# Side-chain recognition between a nanobody and a nucleoside diphosphate kinase regulator

The target, a nucleoside diphosphate kinase regulator from Pseudomonadaceae: MRQIAQPIITQTDYQQLDRLLDSLEEFGPAAEALEEELERAKVVPPDEAEGVVTMHSQVHCREEGSGKEYHLRLVYPNEAREEGTVSVLTPVGSALLGQTIGQRVECTAPGGKTLHLSLLELEPTAKAVGY

The starting binder, a 116-residue nanobody (VHH): QVQLVESGGGLVQPRGSLRLSCAASGFTINNSLISWYRQAPGKEREMVSTIFLPLDDTNYSDSVKGRFTISRDNAKNTVYLHMNSLKPEDTAVYYCNAVYEDRNPWGQGTQVTVSS

Predicted structure:
């Protein structure tokens, strides 16, 4: 059950994520993981990413071990202070990026805990205030 | 520049309550594993409680379950340990720890003393 599906990343997100990586003075493990993800990604036009977790997507997911449900917004690191946001430069964030609703993703959280997240739906972005 | 600063320790009577604060700077607590540890004189440092953000996935050692609660305030970049029903055996220096990317900073510690 460790099969990692090929991520689907929009042309716009790919360009911005590549710029994010280029802006880093040093690569930590999270940046290396994201770079590897971008290398294996299927890059698509925006209209070919239906049901795909993209940057700024609001994702409803469930952790299979606990049954606990989460409502997370995938964001760039400089946007990741707010509650409910998850940075793409984290194990959870990079595991969500480019995955399709209905899939399960596996990632290792800080401290070594393995999470199994089922992606239930993409939610409408109800807050378009300045972003 | 990454720093954790604990505060809120002190002397308290048995069955009393205390709230410890761990204020972070140089990184955001959201997307981090934040933990409280304690070390009593002559004993090894032991885990008390953890919280993994943004999932709010919390854990407690058996010795504090039902008495202590970990919480957070993202706007203040701070994690709290709410300690209730304190016992003399809770006397220790309490430390905050974070796992953030490839960094693992510790605070200086704050003394909690429960009178016997």
């Amino acid at each position: 059950m460790r099969q990692i599906a090929q991520p689907i990343i929009t042309q716009t997100d790919y360009q911005q994520l590549d710029r994010l990586l280029d802006s880093l003075e040093e690569f930590g493990p999270a940046a290396e993981a994201l770079e590897e993800e971008l290398e294996r990604a299927k890059v698509v036009p925006p209209d070919e990413a239906e049901g795909v977790v993209t940057m700024h997507s609001q994702v409803h997911c469930r952790e299979e071990g606990s049954g606990k449900e989460y409502h997370l917004r995938l964001v760039y690191p400089n946007e990741a202070r707010e509650e409910g946001t998850v940075s793409v430069l984290t194990p959870v964030g990079s595991a969500l990026l480019g995955q399709t609703i209905g899939q399960r993703v596996e990632c290792t959280a800080p401290g070594g805990k393995t999470l199994h997240l089922s992606l239930l739906e993409l939610e409408p972005t109800a807050k378009a205030v300045g972003y | 520049q990454v720093q954790l600063v604990e505060s809120g320790g002190g002397l308290v009577q048995p069955r009393g309550s205390l709230r410890l604060s761990c204020a972070a700077s140089g990184f955001t607590i959201n997307n981090s594993l934040i933990s409280w540890y304690r070390q009593a004189p002559g004993k090894e440092r032991e885990m008390v409680s953890t919280i993994f953000l943004p999932l709010d996935d919390t854990n407690y050692s058996d010795s504090v379950k039902g008495r202590f609660t970990i919480s957070r305030d993202n706007a203040k970049n701070t994690v709290y340990l709410h300690m209730n029903s304190l016992k003399p055996e809770d006397t220790a220096v309490y430390y905050c720890n974070a796992v953030y990317e490839d960094r693992n900073p510790w605070g200086q510690g704050t003394q909690v003393t429960v009178s016997s």

Residues are numbered sequentially along each chain, not by an antibody scheme. In the starting complex, the binder's CDR1 residues N30 and N31 hydrogen-bond to the target backbone between A80 and S87. In CDR2, F52, P54 and L55 cover a hydrophobic surface formed by target Y70, L72, V86, V92, A109 and P110. Salt bridges join binder D57 to target K113 and binder R72 to target E83.

All structures, and all gains, losses and ties, are computed rather than measured.

## N30D/N31H

The first candidate replaces both CDR1 asparagines, N30D/N31H, and is expected to hurt. Binder N30 originally hydrogen-bonds to the backbone of target A80, E82 and T85, and N31 to that of T85 and S87. The variant cannot be placed reliably. Aspartate cannot donate hydrogen bonds as an amide does, and histidine is bulkier, so either could be responsible.

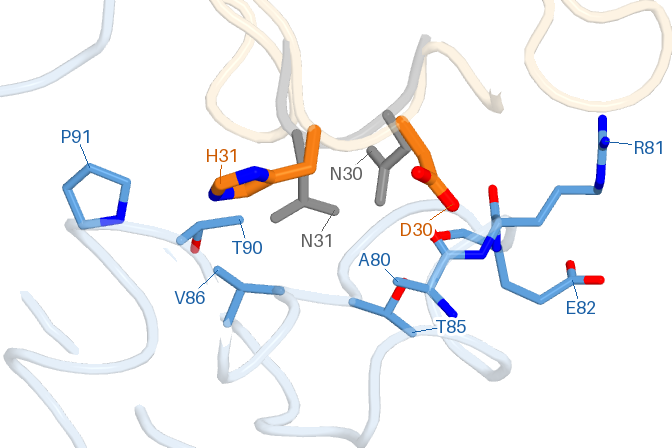
N30D/N31H is laid onto the earlier pose near target A80, E82 and T85, with old side chains gray, new ones orange and target residues blue. Throughout, dashed lines are the polar contacts of just the one model drawn; the description keeps to bonds found in a majority of the models.

## N30Y/V99L

Pairing N30Y in CDR1 with V99L in CDR3 is also expected to hurt. One removes the amide that bonds to the target backbone, and the other enlarges a side chain resting on target P110. Crowding is plausible, but no dependable complex emerges to show it. The starting sequence remains the best design so far.

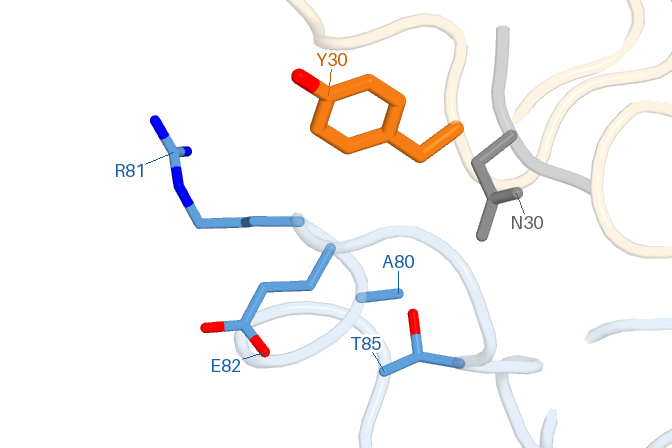
N30Y is shown beside target A80, R81, E82 and T85.

## L33S/D57Y

The combination of L33S in CDR1 and D57Y in CDR2 is expected to help. The smaller S33 still touches target P110. Y57 gives up the salt bridge to target K113 and lies against A109, K113 and L115, where its ring suits the nonpolar side chains and the lysine's hydrocarbon stem.

Nearby, binder F52 gains target L115, while binder L55 trades target L72 for V92 and adds a backbone hydrogen bond to Y70. Some framework contacts with target R81 and E83 disappear. Broader hydrophobic burial may explain the gain, though neither substitution is tested alone. Both are carried forward.

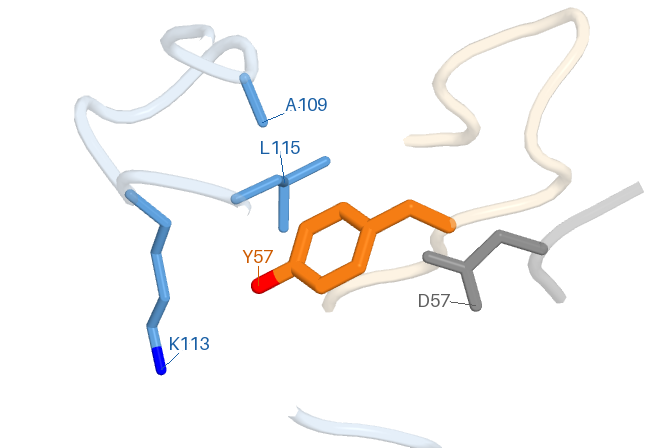
D57Y is shown with target A109, K113 and L115.

## D56S

In CDR2, D56S is expected to hurt badly. The aspartate only grazes target K68, yet the serine variant has no reliable binding geometry. Direct contacts do not explain so large a loss.

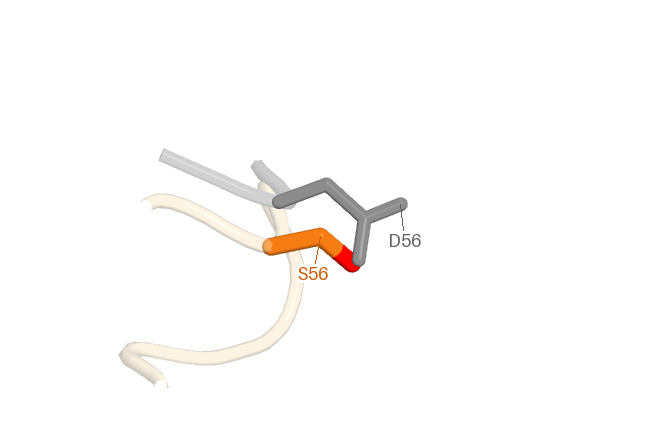
D56S is shown with no target residue close enough to draw.

## T50V

The CDR2 substitution T50V is expected to help, and it joins the best design so far. Both side chains touch target P110, but valine has a methyl group in place of threonine's hydroxyl, probably a better match for the proline ring. Binder F52 also reaches target C107, binder L55 reaches target L117, and binder E101 gains a hydrogen bond to target S87. CDR1 loses a hydrogen bond to target T85 and a contact with S87.

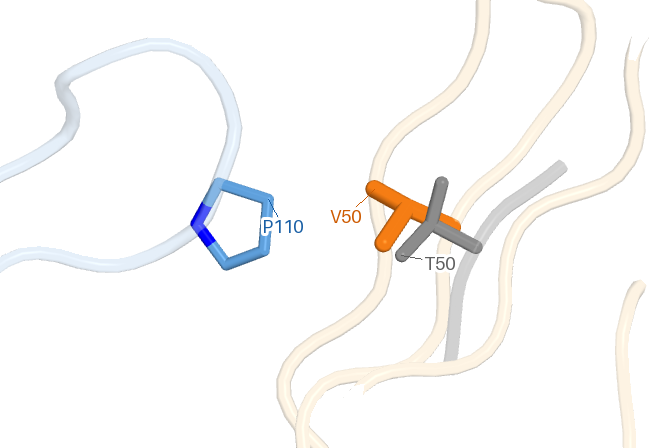
T50V is shown next to target P110.

## S32A

Removing a CDR1 hydroxyl with S32A is expected to make little difference. Neither residue touches the target steadily, which fits a neutral result, although binder F52 loses its contact with target C107. Serine is retained.

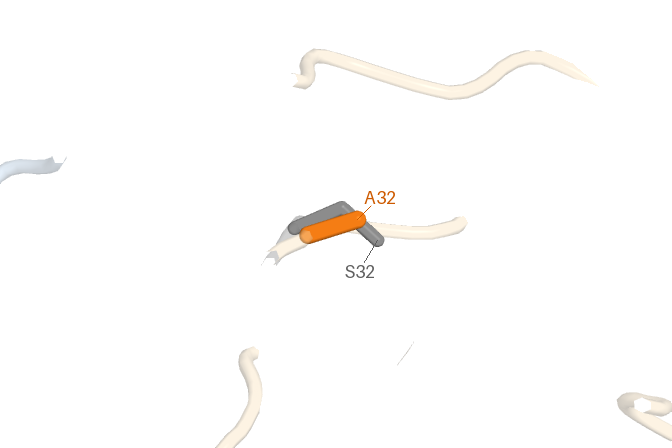
S32A appears alone, as no target residue is near enough to draw.

## P54L/L55F

A candidate with two larger CDR2 residues, P54L/L55F, is expected to hurt severely. Binder P54 sits against target L72 and V92. Binder L55 touches target Y70, V92 and L117 and bonds to Y70 through its backbone. No trustworthy pose remains after the change. The surface may lack room for more bulk, or the loop may need proline's rigidity.

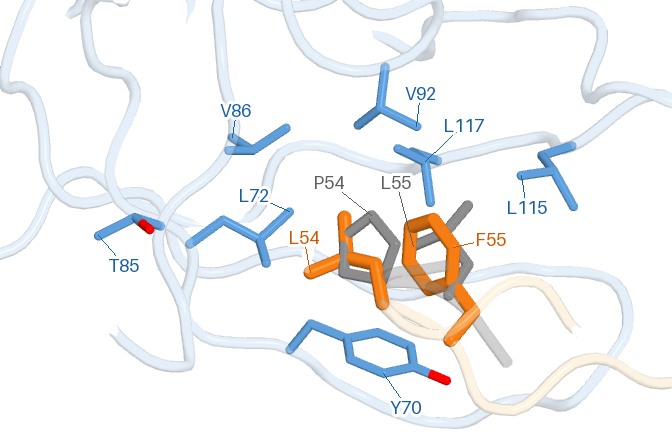
P54L/L55F is shown among target residues including Y70, L72, V92 and L117.

## F52V

Shrinking a CDR2 side chain with F52V is expected to hurt greatly. The phenyl ring contacts target P91, V92, C107, A109, P110 and L115, and the valine variant cannot be positioned with confidence. Valine is hydrophobic too, but presumably too short to span this pocket.

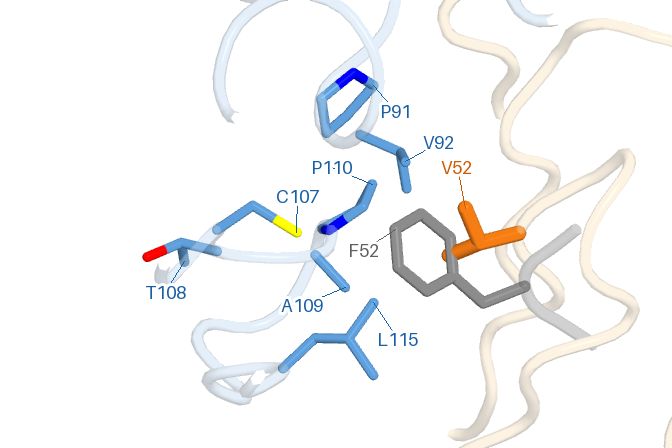
F52V is shown with target residues including P91, V92, A109, P110 and L115.

## E101L/D102S

In CDR3, E101L/D102S is expected to hurt substantially. Binder E101 lies against target P77 and L89 and hydrogen-bonds to S87. Binder D102 bonds to the backbone of target G28, A30 and A31 at the start of a helix, where exposed NH groups typically welcome a carboxylate. Without the two acids, the model finds no convincing complex, and their separate contributions cannot be told from this pair.

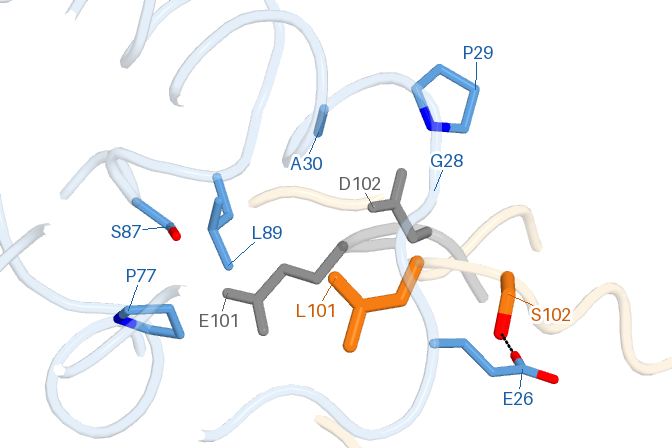
E101L/D102S is shown near target G28, P29, A30, P77, S87 and L89.

## D102Y

On its own, D102Y is expected to hurt sharply. Tyrosine touches target E26 but makes none of the aspartate's bonds to the helix backbone. Neighbouring binder E101 loses its bond to target S87, and CDR2 loses contact with target C107 and L117. An aromatic contact appears to be poor compensation for capping the helix.

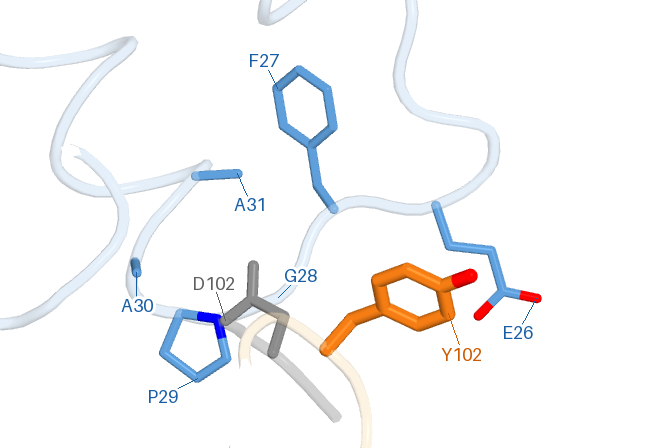
D102Y is shown beside the target segment from E26 to A31.

## F52Y

Adding a hydroxyl through F52Y is expected to hurt a great deal. Of phenylalanine's target partners, tyrosine keeps only V92 and P110. Binder V50 and P54 lose target P110 and L72 respectively, and the backbone bond to target Y70 goes. New CDR1 contacts with target A80 and R81 do not compensate. The pocket probably cannot accommodate the longer, polar tip.

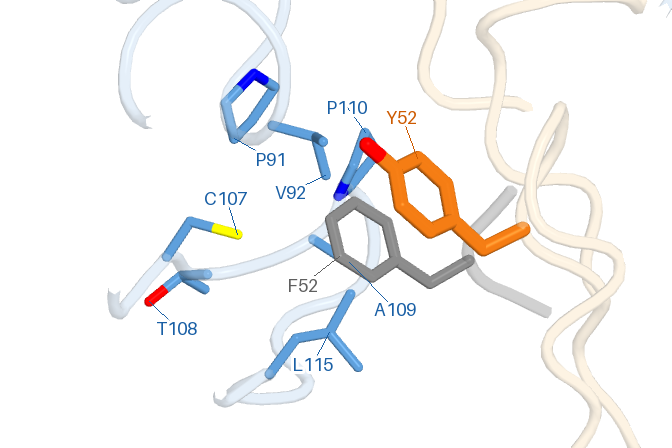
F52Y is shown with target residues including V92, C107, P110 and L115.

## N31Q/D102W

Changing CDR1 and CDR3 together with N31Q/D102W is expected to hurt markedly. Binder Q31 preserves the bonds to the backbone of target T85 and S87. Binder W102 touches target L24 and E26 and makes a backbone-to-backbone bond with G28, but the bonds to A30 and A31 are gone. The nanobody shifts, drawing its V50 and F52 off target P110. The likeness to D102Y suggests a cost at position 102, though Q31 may contribute.

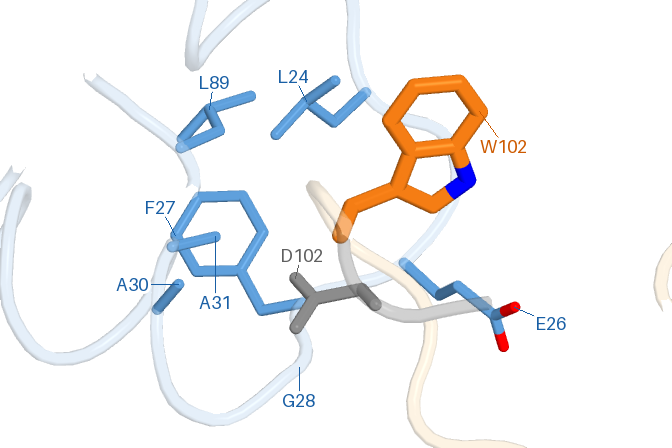
D102W is shown near target L24, E26, G28, A30 and A31.

## D56R

The charge reversal D56R is expected to hurt heavily. Aspartate only brushes target K68 and Y70, and the arginine variant's placement is uncertain. Since serine also fares badly, repulsion alone is an insufficient explanation. Aspartate may offer longer-range attraction to target K68 or help shape CDR2.

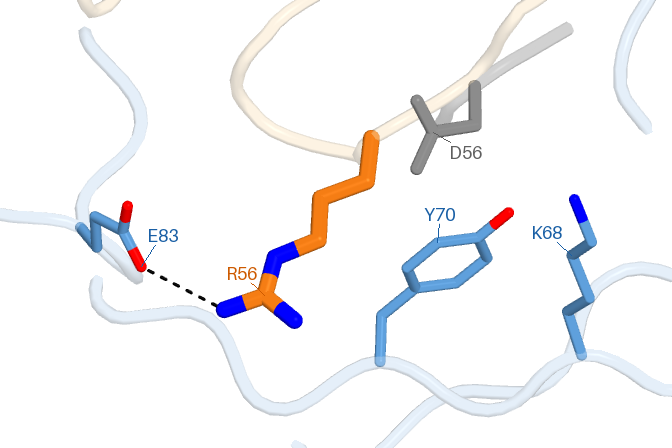
D56R is shown with target K68, Y70 and E83.

## T28M

In CDR1, T28M is expected to help. Threonine hardly reaches target A80 and R81, whereas methionine rests against R81. Its longer, flexible side chain plausibly finds the arginine's hydrocarbon portion without disturbing other contacts. This candidate becomes the best design so far.

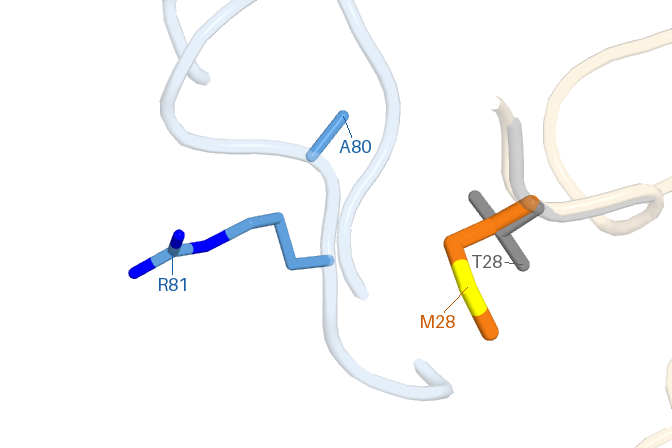
T28M is shown beside target A80 and R81.

## D102E

Lengthening the CDR3 acid with D102E is expected to hurt. Glutamate keeps the bond to target G28 and touches L24 and A31, but loses the backbone bonds to A30 and A31. Binder E101 also loses its bond to target S87 and its contact with L89. Because the charge is unchanged, the carboxylate's exact position seems to matter.

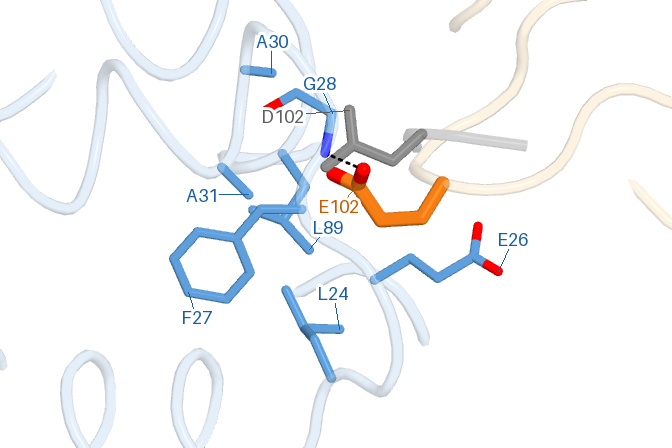
D102E is shown near target L24, G28, A30, A31 and L89.

## The resulting design

The best design overall carries T28M/L33S/T50V/D57Y: QVQLVESGGGLVQPRGSLRLSCAASGFMINNSSISWYRQAPGKEREMVSVIFLPLDYTNYSDSVKGRFTISRDNAKNTVYLHMNSLKPEDTAVYYCNAVYEDRNPWGQGTQVTVSS

It is predicted to be far better than the starting nanobody, with moderate confidence in the modelled interface.

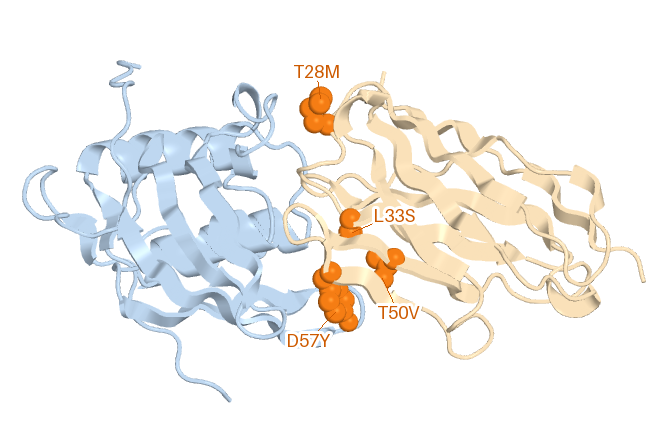
The final complex shows the target in pale blue, the binder in pale orange and the substituted side chains as orange spheres.

## What the target asks of a binder

The predictions favor a closely fitted hydrophobic CDR2. Phenylalanine at binder position 52 fills the pocket around target V92, A109 and P110, supported by valine at 50, proline at 54 and leucine at 55. Tyrosine at 57, favored together with serine at 33, extends this surface, and methionine at 28 adds a separate contact with target R81.

They also favor precise polar partners: binder N31 for the backbone of target T85 and S87, binder E101 for target S87, and especially the short carboxylate of binder D102 for the start of the target helix. The evidence for N31 and E101, as for P54 and L55, comes from contacts and paired substitutions only. Binder D56 is worth keeping despite its sparse contacts.

The changes to avoid, by these predictions, are shrinking or hydroxylating F52, enlarging positions 54 and 55 together, removing the acid at 56, and placing a longer or aromatic side chain at 102.